# Substitutions in a minibinder against an SRPBCC family protein

The target was an SRPBCC family protein from Nocardioidaceae.

Target sequence: MRALIRREVPLAVPAAAAWEYVTDWPSQSDWVPHTRVEHADPAAPARGVGGRIRAWSGLGRIGFWDTMTITSWEVRPDGGGRCEVLHTGTVVRGEGEFEVVADGPDASRFLWSELAVVPGGRLGALGWKVARPVIERLLDQGLAVLKERLEGGPEEAARA

Starting binder: SWRAKLEELLRILQELEAAVFAVVASEKAETGDEADDREIDEFGRELLEIVYAGIRRVREAMQ

In silico complex, binder last:
Amino acid sequence: MRALIRREVPLAVPAAAAWEYVTDWPSQSDWVPHTRVEHADPAAPARGVGGRIRAWSGLGRIGFWDTMTITSWEVRPDGGGRCEVLHTGTVVRGEGEFEVVADGPDASRFLWSELAVVPGGRLGALGWKVARPVIERLLDQGLAVLKERLEGGPEEAARA
Amino acid sequence: SWRAKLEELLRILQELEAAVFAVVASEKAETGDEADDREIDEFGRELLEIVYAGIRRVREAMQ
Repeated sequence: MRALIRREVPLAVPAAAAWEYVTDWPSQSDWVPHTRVEHADPAAPARGVGGRIRAWSGLGRIGFWDTMTITSWEVRPDGGGRCEVLHTGTVVRGEGEFEVVADGPDASRFLWSELAVVPGGRLGALGWKVARPVIERLLDQGLAVLKERLEGGPEEAARA
Repeated sequence: SWRAKLEELLRILQELEAAVFAVVASEKAETGDEADDREIDEFGRELLEIVYAGIRRVREAMQ
């Protein structure tokens, strides 16, 4: 079966700044929990359809690869955008979407969606009921870090 | 730090443990059928074996 997780966070920064940060794939290593993200093929375009991304989620040798191909890429005049990826690995399967929507000239919203392929049947549904709240908490934790880094936070202002 | 990351992973595994108990209890309360309850309990035990194996390995890595 397929299961949708959708999380979002309001950002007090222009859409273009948010879009640049979230689509700079290595920067996701800074805000996605326990995850290091990199370009899977440095010779290929980093952005746009056909781009390839890989992420290592875990600790040292305990973990898994999540490999992705960009399947849709749209940049808007207001600085926002939408990016769709297909998960091509064996552990994470399904489709992902990153979208930045402008909310005036100085604010935006970041939307992170995953349409995951999960085991079907009664036992698959039970497994998902167990996993979903933990996954949602981890995503929200990551989005909170993303927001803090983009907005500069009180700690950043204090250092200046 | 490596230790801080291991501690967070341990916390995640403990959250999964708690979630298994909660989902098993909720599903058994909804079904009320002994055969279904047994199947749900067996599924819960299988998940917990994985979670406890993960907890054990994280604790070993922290030593």

All structures and binding effects described here were computed, not measured.

## Ile12Lys

The first step, Ile12Lys in the binder's first helix, was predicted to impair binding. Isoleucine had rested against the target's Leu138, whereas the lysine variant could not be placed reliably. A positive charge may have been a poor match for a hydrophobic spot beside the target's Arg137. The starting design remained the incumbent, the best so far.

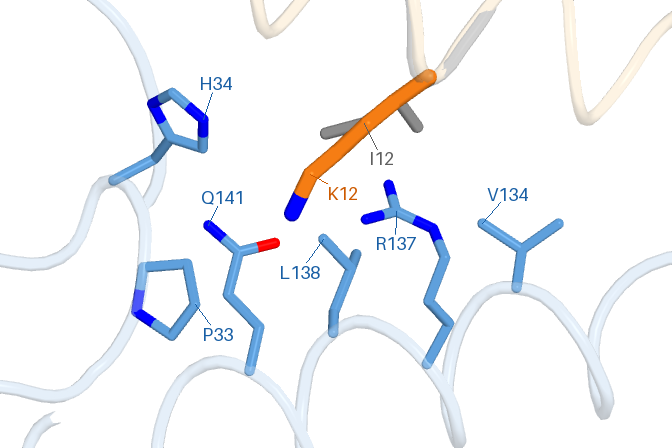
Ile12Lys overlaid on the earlier design's pose, with the old side chain in gray, the new one in orange, and target residues including Arg137 and Leu138 in blue. Each close-up shows one of several predicted models, with close polar atoms joined by dashes; a bond that most other predictions lack is treated as absent in the text.

## Ala19Gln

Further along that helix, Ala19Gln was computed to be favorable. Alanine and glutamine both lay against the target's Val130, so the longer side chain found no new partner that would explain the gain. Gln19 was carried forward.

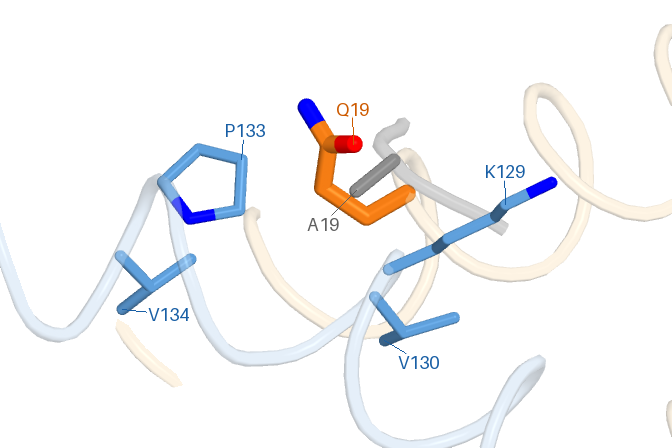
Ala19Gln beside the target's Lys129, Val130, Pro133 and Val134.

## Ile12Tyr

Ile12Tyr was predicted to be severely damaging. Where isoleucine had met the target's Leu138, tyrosine also reached Val134, Arg137 and Gln141, hydrogen bonding to the last. The binder's Glu8 meanwhile traded packing against the target's His34 for a hydrogen bond to it. A wider footprint need not mean a better fit, and the ring may have been too bulky here. Ile12 stayed.

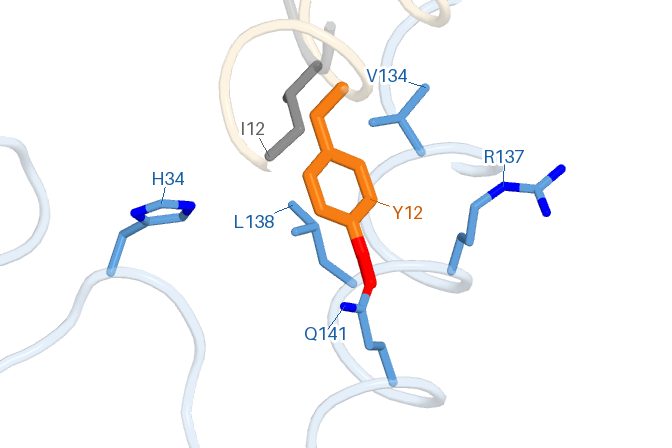
Ile12Tyr among the target's Val134, Arg137, Leu138 and Gln141.

## Leu9Met

The next substitution, Leu9Met, was predicted to stabilize the complex. In the incumbent, this first-helix leucine only grazed the target's loop residues His34 and Leu59, while methionine settled against both. Its flexible, unbranched chain plausibly followed that surface more closely. Met9 joined Gln19 in the incumbent.

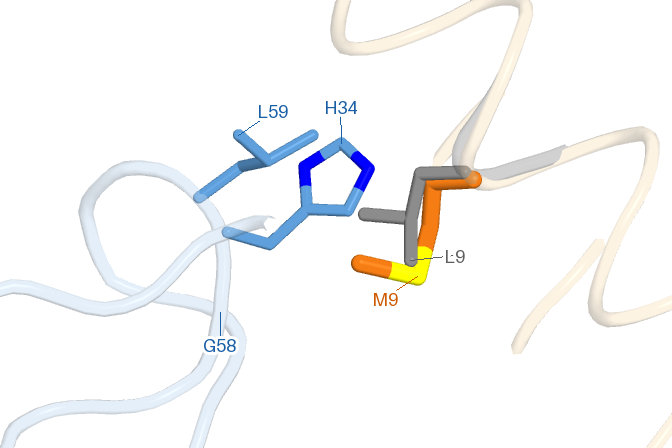
Leu9Met with the target's His34, Gly58 and Leu59.

## Ile12Tyr in the presence of Met9

Tried on the new incumbent, Ile12Tyr was computed to be unfavorable. Tyrosine again spread over the target's Val134, Arg137, Leu138 and Gln141 and made the same hydrogen bond, while the binder's Lys5 lost touch with the target's Leu59. Met9 apparently did not make room for the ring, and isoleucine was kept.

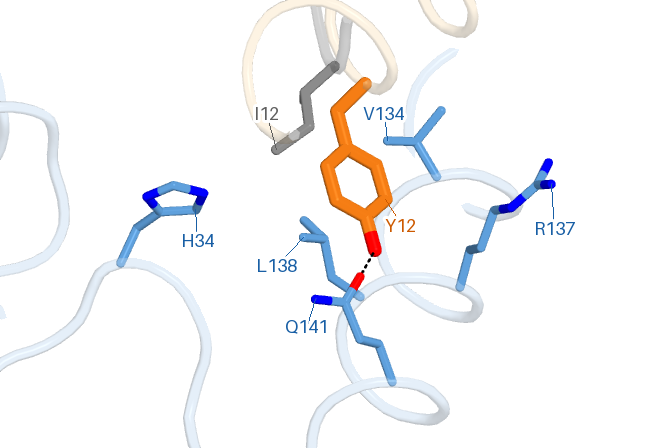
Ile12Tyr near the target's His34, Val134, Arg137, Leu138 and Gln141.

## Glu46Thr

On the binder's second helix, Glu46Thr was predicted to improve binding. Glutamate had made only glancing contact with the target's Leu123, whereas threonine packed against it. An uncharged side chain bearing a methyl group probably suited that leucine better than a carboxylate did. Thr46 was retained.

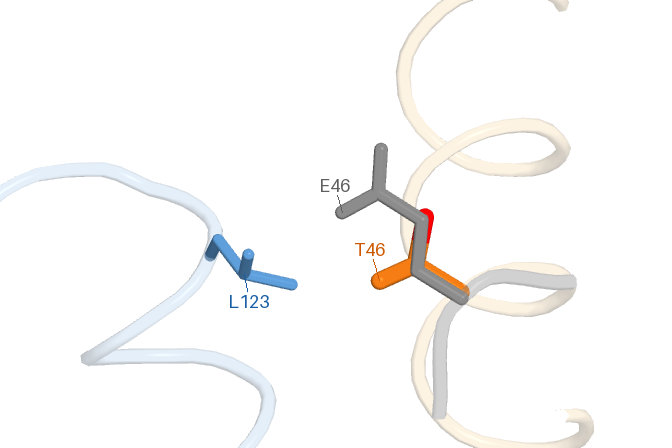
Glu46Thr next to the target's Leu123.

## Glu8Asp

Shortening an acidic side chain on the first helix, Glu8Asp, was predicted to be advantageous. Glutamate had leaned on the target's His34 while hydrogen bonding to its Gln141. Aspartate kept the packing and directed its hydrogen bond to His34 instead, suggesting that the shorter reach placed the carboxylate well for the histidine ring. The incumbent now carried Glu8Asp/Leu9Met/Ala19Gln/Glu46Thr.

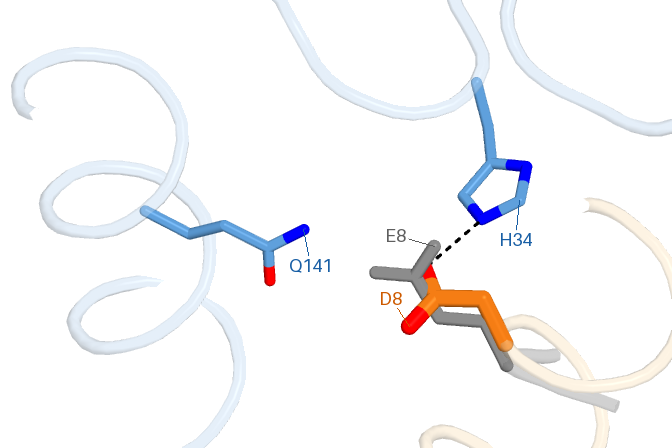
Glu8Asp with the target's His34 and Gln141.

## Gln19Gly

Gln19Gly was predicted to be tolerated, leaving binding about the same. Glutamine in the incumbent lay across the target's Val130 and Pro133, and glycine kept just a faint contact with Val130. The contacts did not explain why glycine matched glutamine when alanine had earlier fallen short. With no gain, Gln19 stayed.

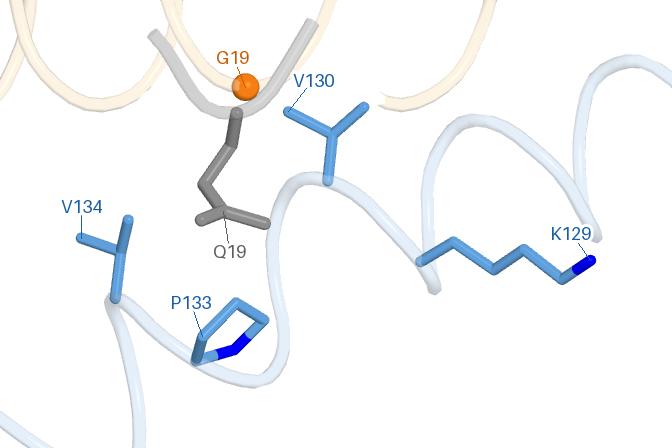
Gln19Gly near the target's Val130 and Pro133.

## Leu16Gly

One helical turn away, Leu16Gly was predicted to destabilize the complex. Leucine had sat against the target's Val134, but glycine scarcely reached that residue or Val130, and the binder's Phe43 and Leu47 shifted partners. The likely cost was lost hydrophobic packing, perhaps compounded by glycine's tendency to loosen a helix. The substitution was dropped.

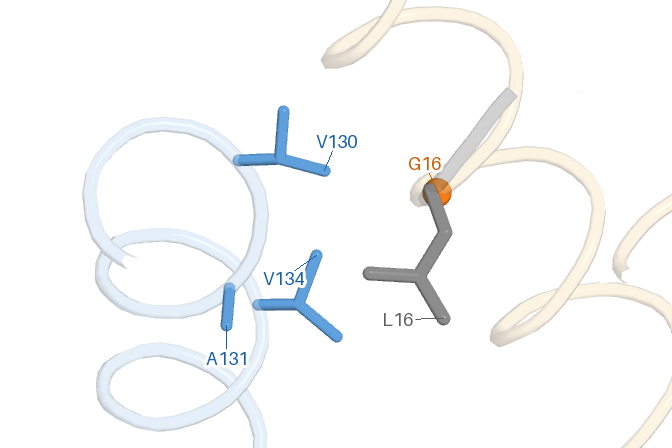
Leu16Gly opposite the target's Val130, Ala131 and Val134.

## Val23Tyr

Val23Tyr, late in the first helix, was computed to be strongly unfavorable. Valine had nestled against the target's Lys129 and Val130, and with tyrosine no dependable arrangement of the complex emerged. A large, rigid ring may not have fitted between the facing helices, though there were no new contacts to check this against. The incumbent stood.

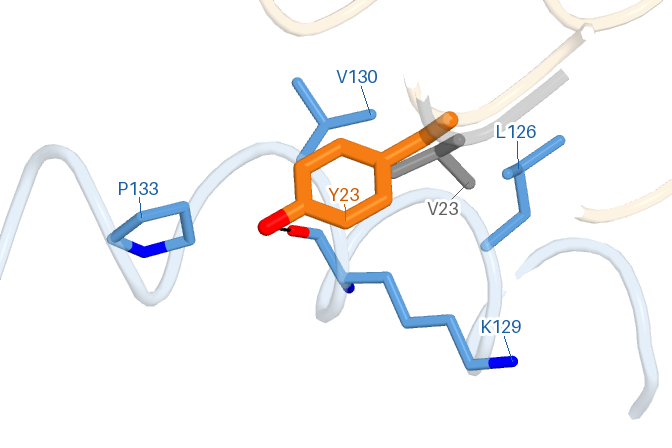
Val23Tyr with the target's Leu126, Lys129, Val130 and Pro133.

## Asp36Tyr

In the second helix, Asp36Tyr was predicted to be neutral. Aspartate's salt bridge to the target's Arg122 gave way to tyrosine packing on the same arginine. The binder's Ile40 and Phe43 came away from Arg122, and its Leu47 from the target's Leu123. Aromatic rings often sit well on arginine, which may have offset those losses. Asp36 was kept.

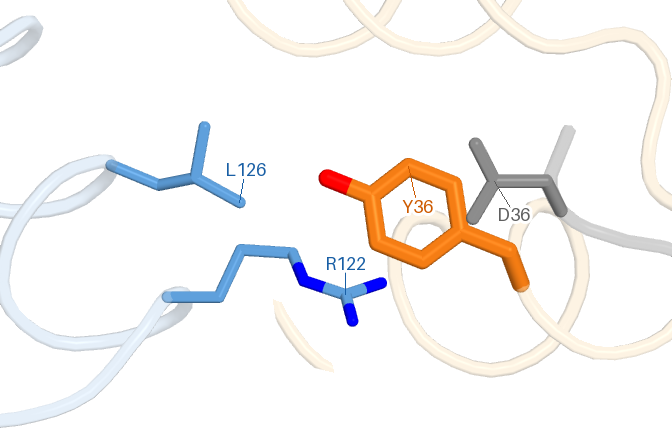
Asp36Tyr beside the target's Arg122 and Leu126.

## Val58Met

Near the end of the second helix, Val58Met was computed to make little difference. Methionine rested on the target's Leu59, which valine had merely brushed. The binder's Phe43 moved from the target's Arg122 toward Gly127 and Val130, and the binder's Leu47 left the target's Leu123. These exchanges brought no net predicted benefit, so Val58 remained.

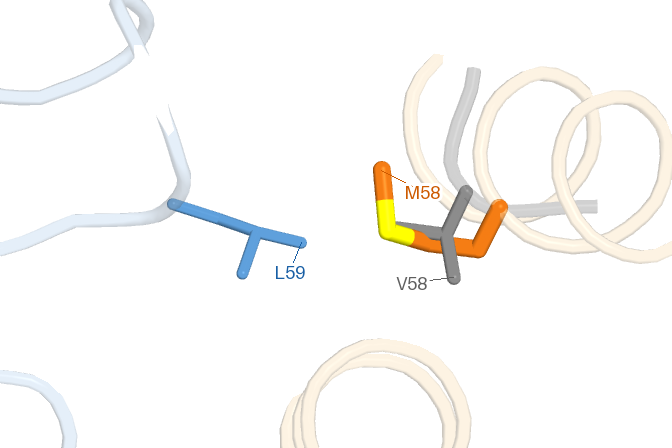
Val58Met next to the target's Leu59.

## Leu16Phe

Leu16Phe was predicted to be tolerated, without displacing the incumbent. Phenylalanine preserved the contact with the target's Val134 and added Ala131, with some rearrangement at the binder's Phe43 and Leu47. Taken with the glycine step, this suggested that position 16 needed hydrophobic bulk on Val134, and that leucine already supplied enough.

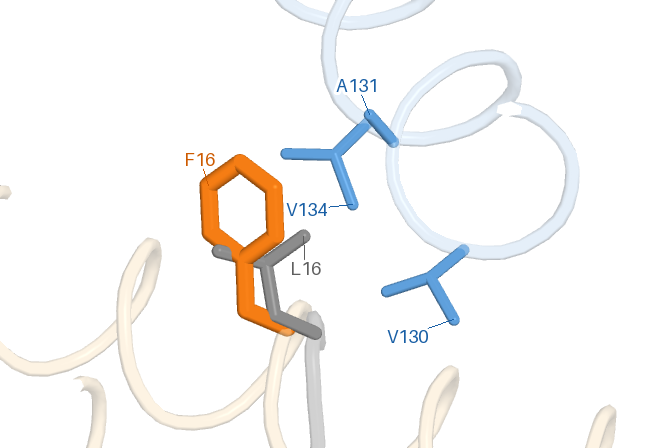
Leu16Phe opposite the target's Val130, Ala131 and Val134.

## Val23Met

Predicted binding was essentially unchanged by Val23Met. Methionine held on to the target's Lys129 and Val130 and extended to Leu126. Among other shifts, the binder's Ser26 gained a hydrogen bond to the target's Lys129, and the binder's Glu27 a salt bridge to the target's Arg122. A flexible chain seemed to fit where tyrosine had not, but Val23 was retained.

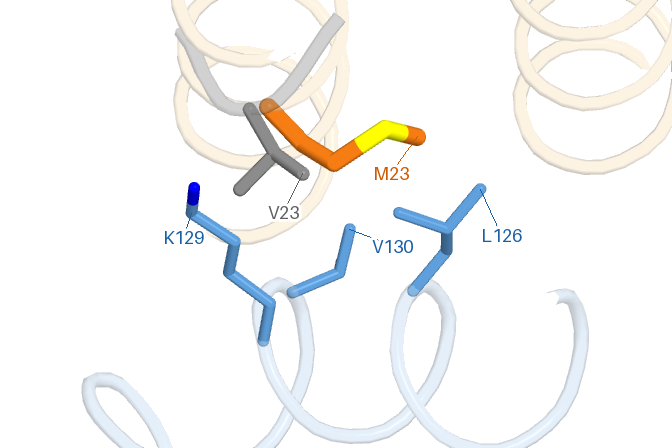
Val23Met with the target's Leu126, Lys129 and Val130.

## Asp8Pro

Asp8Pro was predicted to impair binding. Proline still touched the target's His34 but could not supply aspartate's hydrogen bond, consistent with that bond having mattered in the Glu8Asp step. Proline also tends to distort helices, and this step could not separate the two effects. Asp8 stayed.

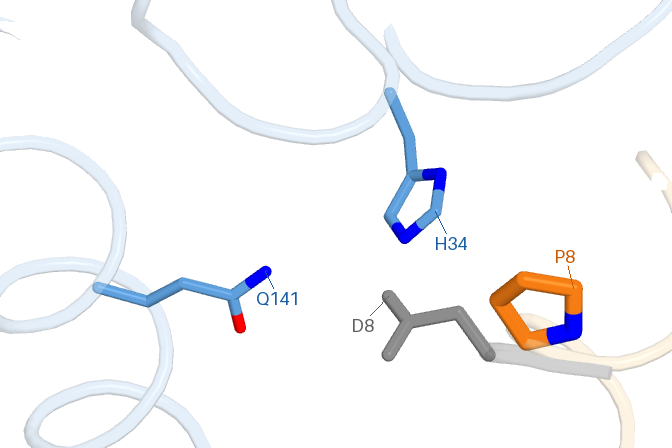
Asp8Pro near the target's His34 and Gln141.

## Gln19Met

The substitution Gln19Met was computed to be neutral. Methionine covered the target's Val130 and Pro133 just as glutamine had, so the polar amide appeared dispensable. The incumbent kept its glutamine.

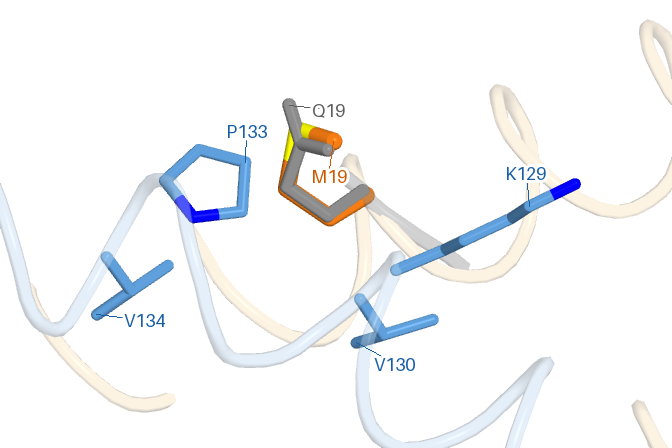
Gln19Met alongside the target's Val130 and Pro133.

## Ile12Trp

Ile12Trp was predicted to destabilize the complex greatly. Like tyrosine, tryptophan reached beyond the target's Leu138 to Val134, Arg137 and Gln141, with a hydrogen bond to Gln141. The binder's Arg11 and Gln19 gained hydrogen bonds too, to the target's Gln141 and Lys129 backbone respectively. However, the binder's Leu16 lost its hold on Val134, and second-helix contacts shifted. The large ring plausibly disturbed the surrounding fit more than the new bonds could repay, and it was not adopted.

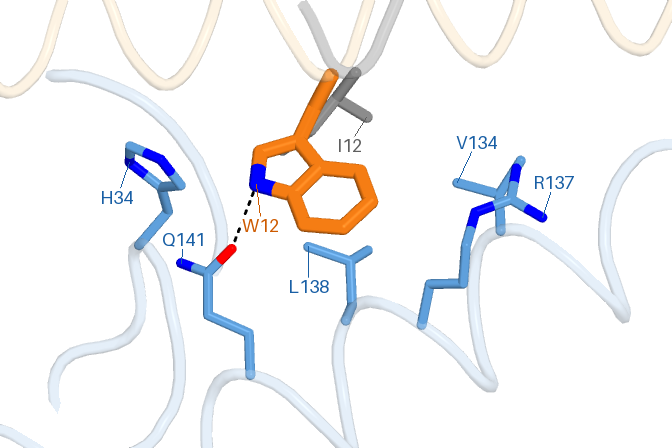
Ile12Trp among the target's Val134, Arg137, Leu138 and Gln141.

## Met9Ile

Met9Ile was predicted to be tolerated, with no clear change. Isoleucine remained against the target's His34 but gave up Leu59. Since methionine and isoleucine both packed on His34 while leucine had hardly reached it, the histidine may have been the more important partner. Met9 stayed in place.

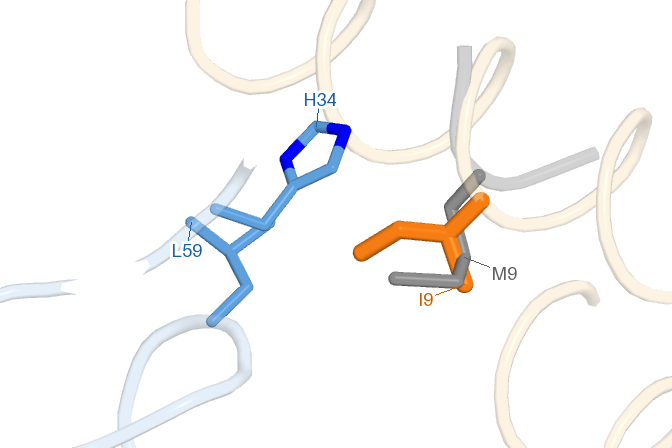
Met9Ile with the target's His34 and Leu59.

## Ile40Asp

On the second helix, Ile40Asp was predicted to be damaging. Isoleucine's packing on the target's Arg122 was replaced by a salt bridge. The binder's Glu27 also bridged to that arginine and its Asp36 packed against it, while its Phe43 left Arg122 for the target's Gly127 and its Leu47 left the target's Leu123. With the binder's Asp36 and Glu39 already paired to Arg122, another acid may have crowded like charges while removing useful nonpolar contact. Ile40 was kept.

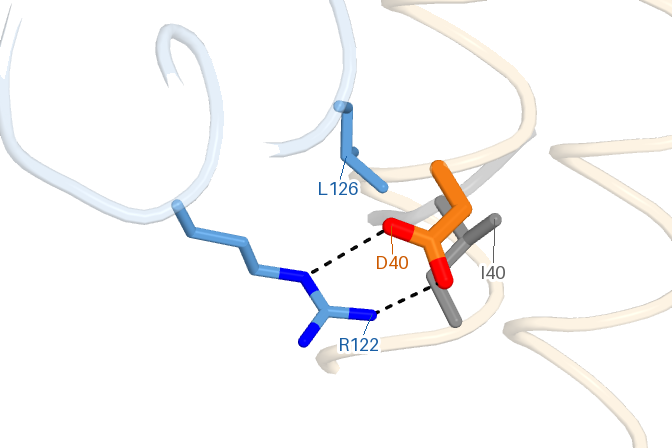
Ile40Asp beside the target's Arg122 and Leu126.

## Glu8Asp/Leu9Met/Ala19Gln/Glu46Thr

The best design overall combined Glu8Asp/Leu9Met/Ala19Gln/Glu46Thr. It was computed to be far more favorable than the starting binder, and its interface was modelled with confidence.

Final binder: SWRAKLEDMLRILQELEAQVFAVVASEKAETGDEADDREIDEFGRTLLEIVYAGIRRVREAMQ

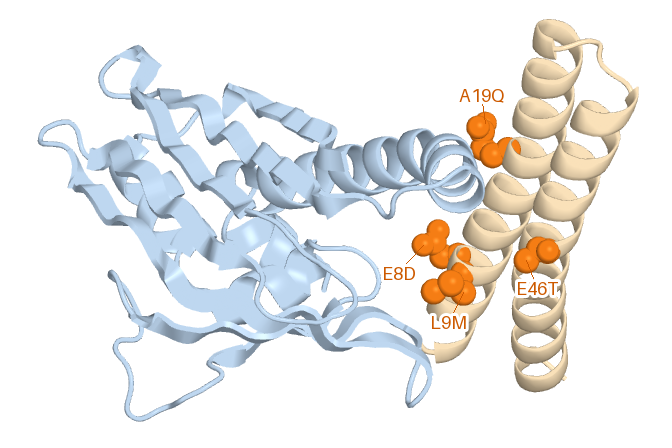
The whole final complex, with the target in pale blue, the binder in pale orange, and the side chains of Glu8Asp/Leu9Met/Ala19Gln/Glu46Thr as orange spheres.

Against this target, the predictions favored a first helix that laid moderately sized hydrophobic side chains along the target's helical surface: Ile12 on Leu138, leucine or phenylalanine at 16 on Val134, and valine or methionine at 23 on Lys129 and Val130. At the target's His34, they favored a short hydrogen-bonding aspartate at binder position 8, with methionine or isoleucine at 9. Position 19 was more permissive, as glutamine beat alanine but glycine and methionine did about as well as glutamine.

On the second helix, they preferred isoleucine at 40 and threonine at 46 to acids, facing the target's Arg122 and Leu123. The modelled interface also included packing by the binder's Trp2, Val20, Phe43, Leu47 and Arg57, and salt bridges from its Glu15, Glu27 and Glu39 to the target's Arg137, Lys129 and Arg122 respectively, though none of these positions was varied.

What the predictions argued against in the binder was lysine or a large aromatic ring at 12, tyrosine at 23, glycine at 16, proline at 8 and aspartate at 40, even where such a side chain brought an extra hydrogen bond or salt bridge.